Fitting a nanobody to a plant glutaminyl-peptide cyclotransferase

How does a binder grip a surface where charged, polar and oily groups lie side by side? This site on glutaminyl-peptide cyclotransferase, from a flowering plant, mixes all three across its helices and loops. Covering an oily group is usually favorable, but covering a polar one strips away water that the binder must replace with a suitable partner.

The target sequence is: MQFEKFTHQMKDGWGLATDENVLFGSDGTSTLYLINHQNFKVIGKHIVTYNGREVNNLNELEYINGEVWANVWQTDCIARISPKDGTLLGWVLLQNLRENLVRAGNNGIDVLNGIAWDCAKKRIFVTGKHWPKLYEIKLHQVNQTVKSGVIEQLCLRELAIFTKS

The starting nanobody is: QVQLVETGGGLVQPGGSLRLSCTASGFFFEYFSMHWVRQAPGKGLEWLSSISYGDGLASYADSVKGRFTISRDNAKNTLYLQMNSLQPDDTAVYFCARGSLILGRVYNGYWGQGTQVTVSS

A model of the two together, with the target as the first chain:
């Protein structure tokens, strides 16, 4: 087995994807990094926003049909991001998947995380940490029609993290 | 902004019933899954039940399955917990919560001050 080591310029290493010409990276911030696939230097950055607010906690990435799909850590949301300019193209809301696992008795599962694309068969799969199942989702199921303001409440974390003790 | 107000607690004899209510404001209630949790004296928080956003599909902890029923009325922004066959070990402060059930706990949550339920002879 051979490997080469490269130093990356992100603040952390959370997610990675590729369109075969560019590597896309995330580091748990709102930045989508574009990285040269030969020398691994950052060649571009996009601050991902939605309605004027940063989409923090970009996590696992996948490249799907010209879009970068990102888990938003600790939400049931996937952001669909344009790699050209970082524009938020849409959302995939998957609250029902984790809730269905809890309903089946899996109370100890962790966050939604993990996106896989089978380009040859046009199939999208999602899973999560400690999940006993993975799910195939269909492209037509990723459309969203919700009231203004709901996405912000569901997918954009508040900075205050006070918990009851 | 976000407020959750629990009511309906009280003193009840073993085998009795209570119905708790939680009135929500400051967010789009119908788009959020809601939870009931409790804290018995000297113990940590225990998740009891969740109800999905929208149509109200429910889940329950084994300790309350068959005795407790969660429901919601989205038109009134109200969450309910019907508690039947109450026993002394159900004595606790009961909280409703908005948040995500992750690793068996409610994270990123808002909840109220709770309502006391006391089950004793």
């Amino acid at each position: 087995m051979q490997f080469e080591k490269f130093t990356h310029q992100m603040k952390d290493g959370w997610g990675l994807a590729t369109d075969e010409n560019v590597l896309f990276g995330s580091d748990g911030t709102s930045t989508l990094y574009l990285i040269n696939h030969q020398n691994f230097k950052v060649i571009g950055k996009h601050i991902v926003t939605y309605n004027g607010r940063e989409v923090n906690n970009l996590n696992e990435l996948e490249y799907i049909n010209g879009e970068v799909w990102a888990n938003v850590w600790q939400t049931d949301c996937i952001a669909r991001i344009s790699p050209k300019d970082g524009t938020l193209l849409g959302w995939v809301l998957l609250q029902n998947l984790r809730e269905n696992l809890v309903r089946a008795g899996n109370n100890g599962i962790d966050v939604l995380n993990g996106i896989a694309w089978d380009c040859a068969k046009k199939r999208i799969f999602v899973t999560g940490k400690h999940w006993p199942k993975l799910y195939e989702i269909k492209l037509h199921q990723v459309n969203q029609t919700v009231k203004s303001g709901v996405i912000e409440q569901l997918c954009l974390r508040e900075l205050a993290i006070f918990t009851k003790s | 902004q976000v407020q959750l107000v629990e009511t309906g607690g009280g003193l009840v004899q073993p085998g009795g019933s209570l119905r708790l209510s939680c009135t929500a404001s400051g967010f789009f209630f119908e788009y959020f899954s809601m939870h009931w949790v409790r804290q018995a004296p000297g113990k940590g928080l225990e998740w009891l039940s969740s109800i999905s956003y929208g149509d109200g599909l429910a889940s329950y902890a084994d300790s309350v399955k068959g005795r407790f029923t969660i429901s919601r009325d989205n038109a009134k922004n109200t969450l309910y917990l019907q508690m039947n066959s109450l026993q002394p070990d159900d004595t606790a402060v009961y909280f409703c919560a908005r948040g995500s059930l992750i690793l068996g706990r409610v994270y990123n949550g808002y909840w109220g001050q709770g309502t006391q339920v006391t089950v004793s002879s």

All structures and binding outcomes here are computed, not measured. Numbering runs sequentially along each chain, without an antibody scheme, and CDR1, CDR2 and CDR3 are the nanobody's binding loops. Each variant mutates the working design, meaning the best nanobody so far.

Q: What does leucine 101 to isoleucine, in CDR3, do to binding?

A: It leaves predicted binding about unchanged, so Leu101 stays. Isoleucine keeps the backbone hydrogen bond to target Arg98 but stops packing against target Val102, a loss that seems tolerable with an equally large hydrophobic side chain.

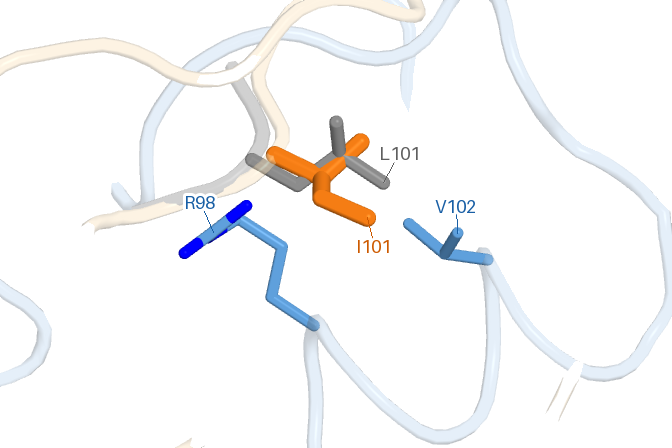
Leucine 101 to isoleucine is shown beside target Arg98 and Val102, with the old side chain gray, the new one orange and target residues blue. These views use one predicted model apiece and draw its polar contacts as dashes; the text follows the consensus of the predictions, so the two can differ.

Q: Does a variant combining phenylalanine 28 to glutamine, leucine 57 to lysine and serine 59 to aspartate bind more tightly than the working design?

A: No, it is predicted to bind less tightly and is set aside. Beforehand, Phe28 in CDR1 lies against target Lys147, Gly149, Val150 and Gln153, while Leu57 and Ser59 in CDR2 meet target Arg103. The variant cannot be placed reliably, and no single mutation can be blamed.

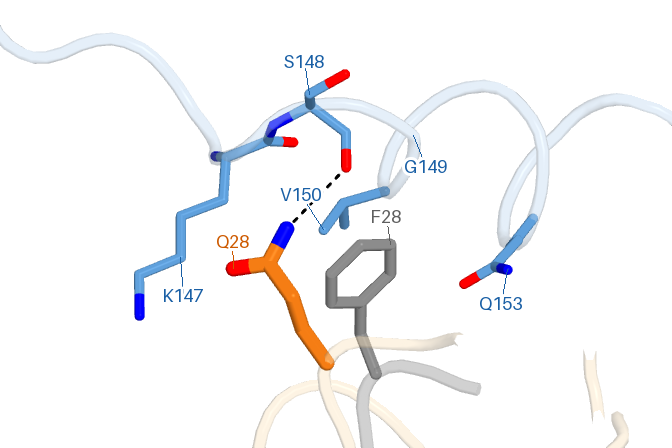
Phenylalanine 28 to glutamine is shown with target Lys147, Val150 and Gln153.

Q: How does serine 52 to glycine, in CDR2, compare with the working design?

A: It is predicted to outperform it and is carried forward. Serine grazes target Glu99 and Arg103, whereas glycine grazes only Glu99. The neighboring binder Tyr53 gains a backbone hydrogen bond to Glu99, perhaps because the loop now has room to settle.

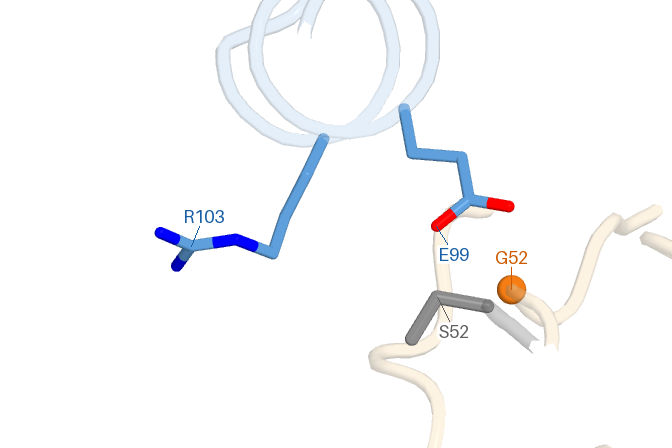
Serine 52 to glycine is shown with target Glu99 and Arg103.

Q: Would phenylalanine 28 to leucine disrupt binding?

A: Yes, modelled binding weakens, so Phe28 stays. No dependable binding arrangement emerges with leucine. It is hydrophobic too, but may lack the broad, flat face that covers the target patch around Gly149 and Val150.

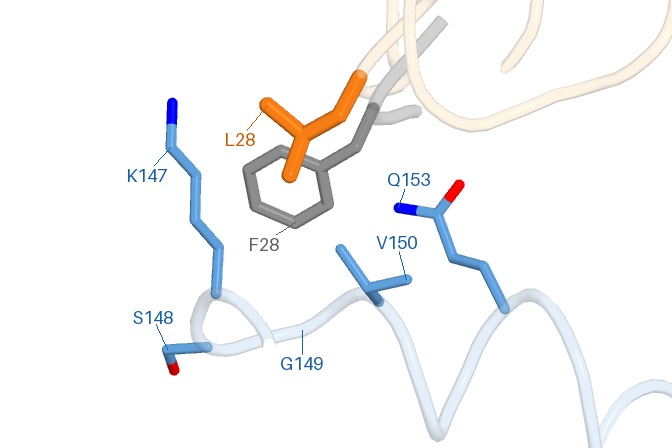
Phenylalanine 28 to leucine appears beside target Lys147, Gly149, Val150 and Gln153.

Q: Does binding survive leucine 57 to glycine intact?

A: Yes, predicted binding is about the same, and the working design stands. Packing against target Arg103 dwindles to a light touch, suggesting that this contact contributes little.

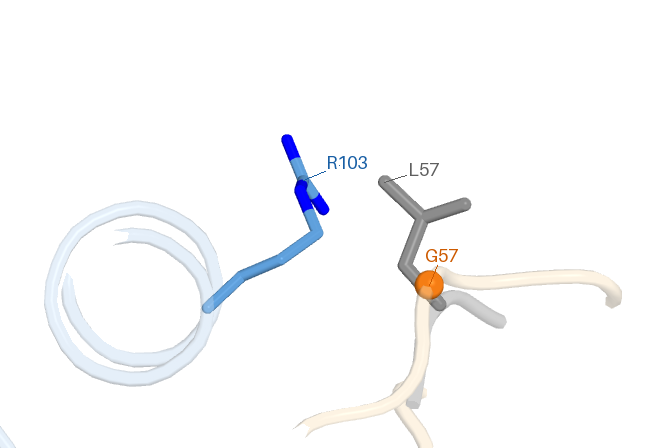
Leucine 57 to glycine appears beside target Arg103.

Q: Does serine 100 to leucine, in CDR3, raise, lower or preserve binding?

A: It raises predicted binding and is kept. Serine only skims target Gln74, while leucine rests against target Thr75 and Asp76. Even polar residues offer carbon atoms to pack against, and filling this space apparently outweighs the contact that binder Ile102 loses with target Val111.

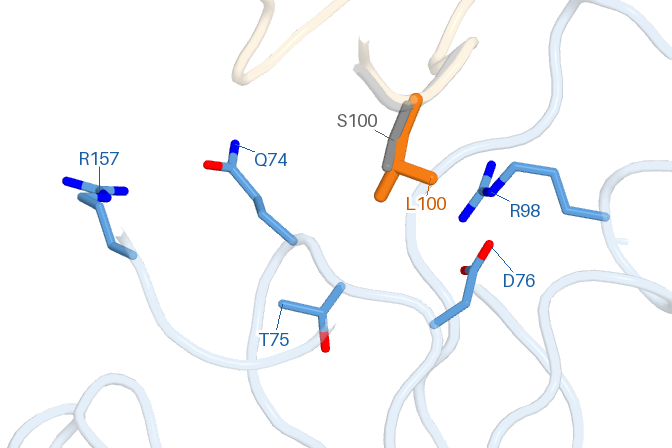
Serine 100 to leucine is shown with target Gln74, Thr75 and Asp76.

Q: What does tyrosine 31 to glutamate, in CDR1, do to binding?

A: It severely impairs predicted binding, so Tyr31 stays. Tyrosine covers target Val146, Lys147 and Val150, and hydrogen bonds to the Lys147 backbone and, through its own backbone, to target Gln95. The variant's position on the target is uncertain, but a charged carboxylate is probably a poor substitute for a ring beside valines.

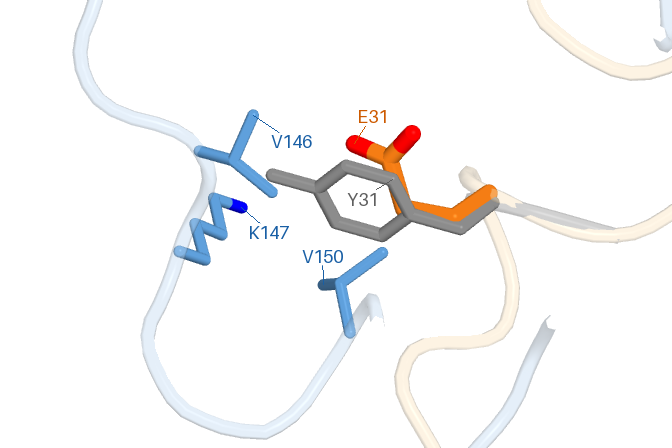
Tyrosine 31 to glutamate is shown with target Val146, Lys147 and Val150.

Q: Does the glycine 52 to aspartate variant bind more tightly than the working design?

A: No, less tightly in the prediction, so Gly52 stays. Aspartate forms a salt bridge with target Arg103, and CDR3 gains contacts, but the new negative charge presses against target Glu99. Repulsion and crowding plausibly cost more than these gains repay.

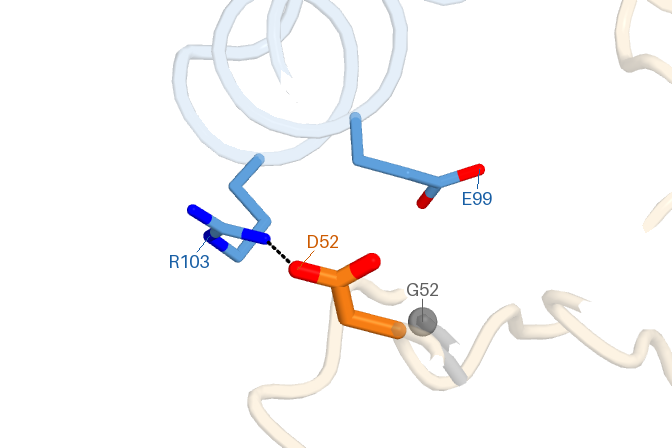
Glycine 52 to aspartate appears beside target Glu99 and Arg103.

Q: How does leucine 100 to tyrosine compare with the working design?

A: It is expected to underperform it, so Leu100 stays. Tyrosine still packs against target Thr75 and Asp76 and adds a hydrogen bond to the backbone of target Leu154, while binder Ile102 gains packing. These contacts do not explain the decline.

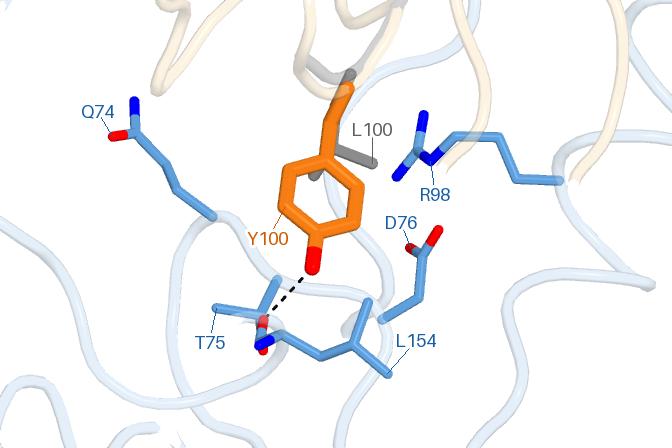
Leucine 100 to tyrosine is shown with target Thr75, Asp76 and Leu154.

Q: Would tyrosine 53 to serine, in CDR2, disrupt binding?

A: No, it enhances predicted binding and joins the working design. The ring leans on target Gln95 and Glu99, whereas serine hydrogen bonds to both and retains the backbone bond to Glu99. A short side chain seems to put its hydroxyl where the amide and carboxylate can use it.

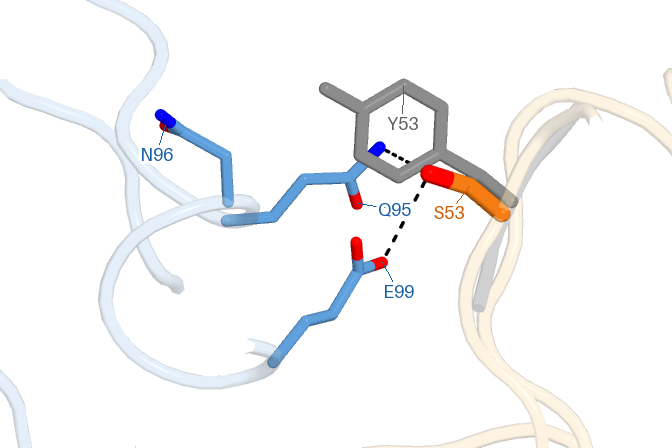
Tyrosine 53 to serine is shown with target Gln95, Asn96 and Glu99.

Q: Does binding survive asparagine 108 to serine, in CDR3, intact?

A: Yes, computed binding holds roughly level, and the mutation is not adopted. Asparagine hydrogen bonds to the backbone of target Gln74 and touches target Arg157, while serine makes no lasting contact. Those interactions may be worth little more than contact with water.

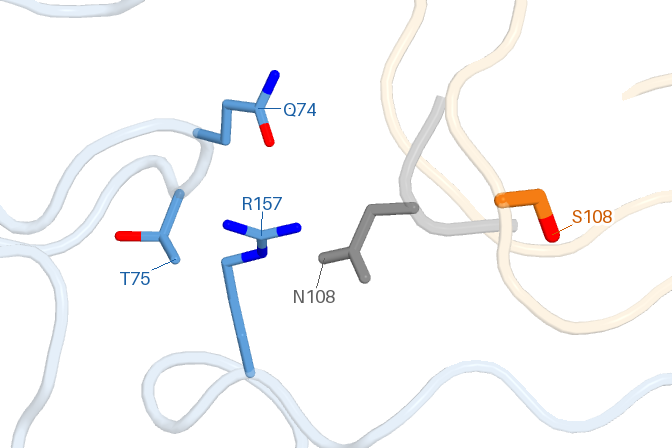
Asparagine 108 to serine appears beside target Gln74, Thr75 and Arg157.

Q: Does tyrosine 107 to glycine, in CDR3, raise, lower or preserve binding?

A: It roughly preserves predicted binding, leaving the working design as it is. The ring only brushes target Gln74, so there seems little to lose. Glycine has no stable contact, and binder Asn108 gains a hydrogen bond to target Arg157.

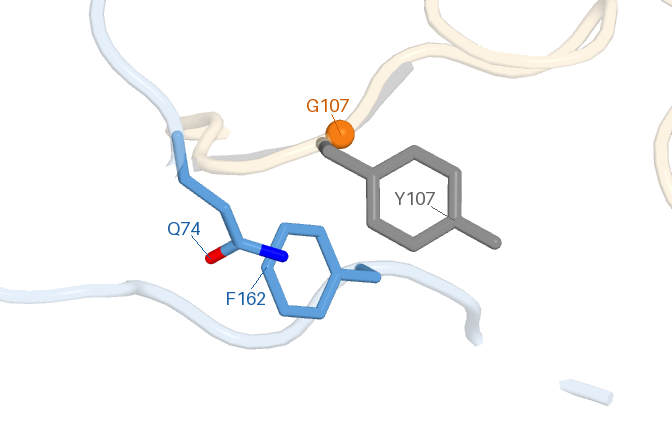
Tyrosine 107 to glycine is shown with target Gln74 and Phe162.

Q: What does leucine 103 to isoleucine, in CDR3, do to binding?

A: It impairs modelled binding, so Leu103 stays. Leucine packs against target Asp110 and makes a backbone-to-backbone hydrogen bond with target Ile109. Isoleucine trades these for packing against target Gly108 and Ile109, and among other shifts, binder Ser53 loses its bonds to target Glu99. Branching next to the backbone may disturb how the loop sits.

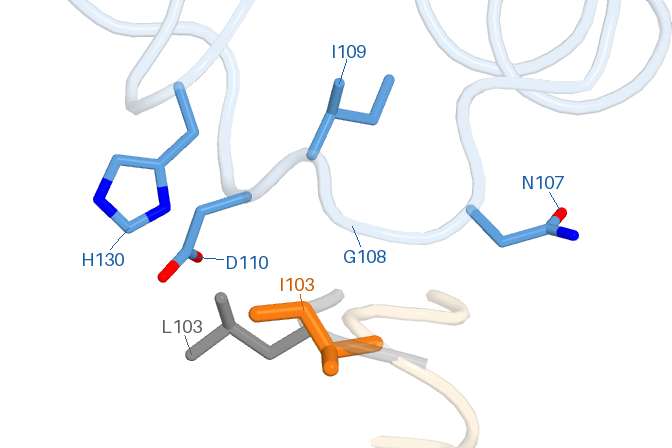
Leucine 103 to isoleucine is shown with target Gly108, Ile109 and Asp110.

Q: Does the leucine 101 to serine variant bind more tightly than the working design?

A: No, it is predicted to bind far less tightly and is dropped. The backbone bond to target Arg98 persists, but packing against target Val102 and Asn107 disappears, and binder Tyr31, Trp47 and Ser59 also lose contacts. Since isoleucine is tolerated without packing against Val102, hydrophobic bulk probably matters more than that particular contact.

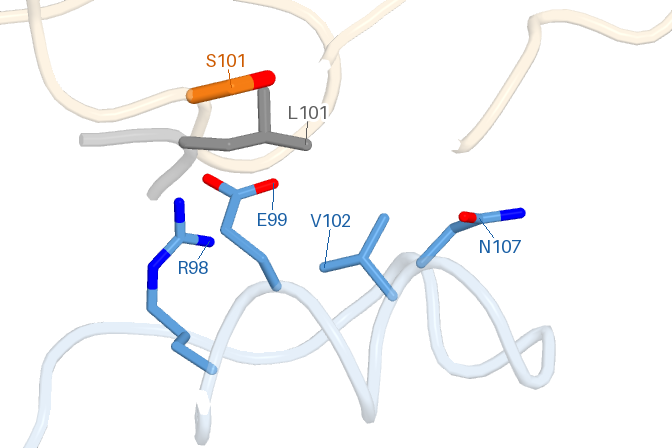
Leucine 101 to serine appears beside target Arg98, Val102 and Asn107.

Q: How does leucine 103 to glycine compare with the working design?

A: It is predicted to underperform it, so Leu103 again stays. Glycine only skims target Asn107 and Ile109, losing both the backbone bond and the packing against target Asp110. Leucine's side chain may help hold its backbone in register with the target's.

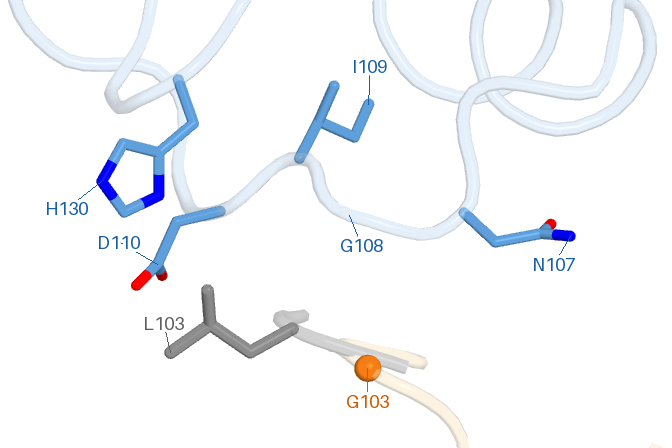
Leucine 103 to glycine is shown with target Asn107, Ile109 and Asp110.

Q: Would phenylalanine 28 to valine, glutamate 30 to tyrosine and tyrosine 107 to leucine together disrupt binding?

A: Yes, predicted binding weakens, and none is kept. Valine still meets target Lys147 and Val150 but loses Gly149 and Gln153. Binder Tyr30 gives up glutamate's faint contact with Lys147, and binder Leu107 packs against target Gln74. Losing the ring fits the other results at position 28, although this variant cannot isolate the cause.

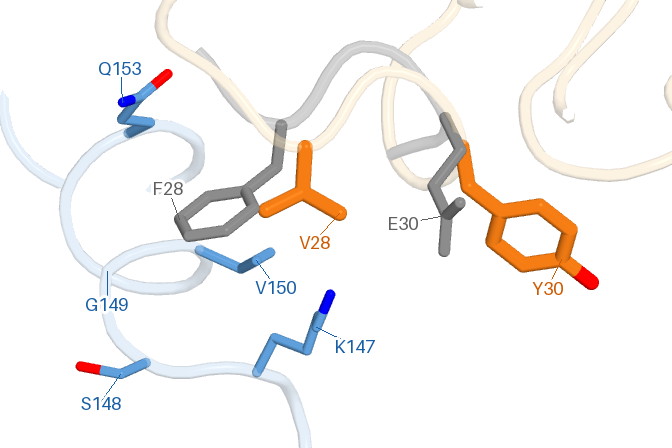
Phenylalanine 28 to valine and glutamate 30 to tyrosine are shown with target Lys147, Val150 and Gln153.

Q: Does binding survive leucine 57 to glycine, tyrosine 107 to proline and asparagine 108 to serine together?

A: Yes, and it is predicted to improve, so all three are kept. Gly57 only grazes target Arg103, Pro107 makes no lasting contact, and Ser108 hydrogen bonds to target Gln74, replacing asparagine's contacts with the Gln74 backbone and target Arg157. The glycine and serine mutations are each about neutral alone, and proline is untested alone. It might stiffen CDR3 and position the serine, but the credit belongs to the combination.

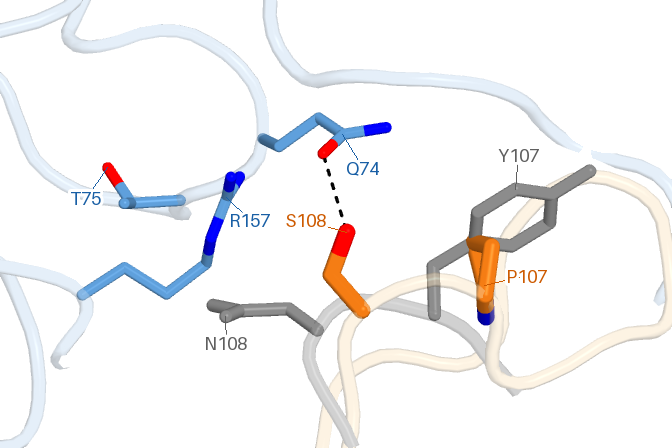
Asparagine 108 to serine and tyrosine 107 to proline are shown with target Gln74, Thr75 and Arg157.

This variant is the best overall and is predicted to bind far better than the starting nanobody. It carries Gly52, Ser53, Gly57, Leu100, Pro107 and Ser108.

Its sequence is: QVQLVETGGGLVQPGGSLRLSCTASGFFFEYFSMHWVRQAPGKGLEWLSSIGSGDGGASYADSVKGRFTISRDNAKNTLYLQMNSLQPDDTAVYFCARGLLILGRVPSGYWGQGTQVTVSS

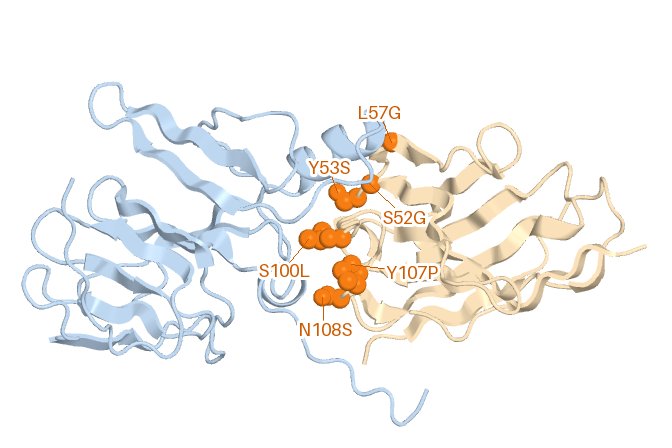
The whole final complex shows the target in pale blue and the nanobody in pale orange, with side chains that differ from the start as orange spheres.

What does this target want from a binder? The predictions favor aromatic rings at binder positions 28 and 31, covering the patch around target Val150. In CDR2 they favor glycine at 52 and a small hydrogen-bonding side chain at 53, facing target Gln95 and Glu99. In CDR3 they favor leucine at 100, hydrophobic bulk at 101, and leucine at 103, whose backbone pairs with target Ile109. Positions 57, 107 and 108 are more forgiving, and do best here as glycine, proline and serine together.

The predictions disfavor shrinking Phe28, placing a negative charge at 31 or 52, putting tyrosine at 100 or serine at 101, and swapping Leu103 for isoleucine or glycine. On this mixed surface, they appear to reward a side chain that suits its neighbors over one that simply adds contacts.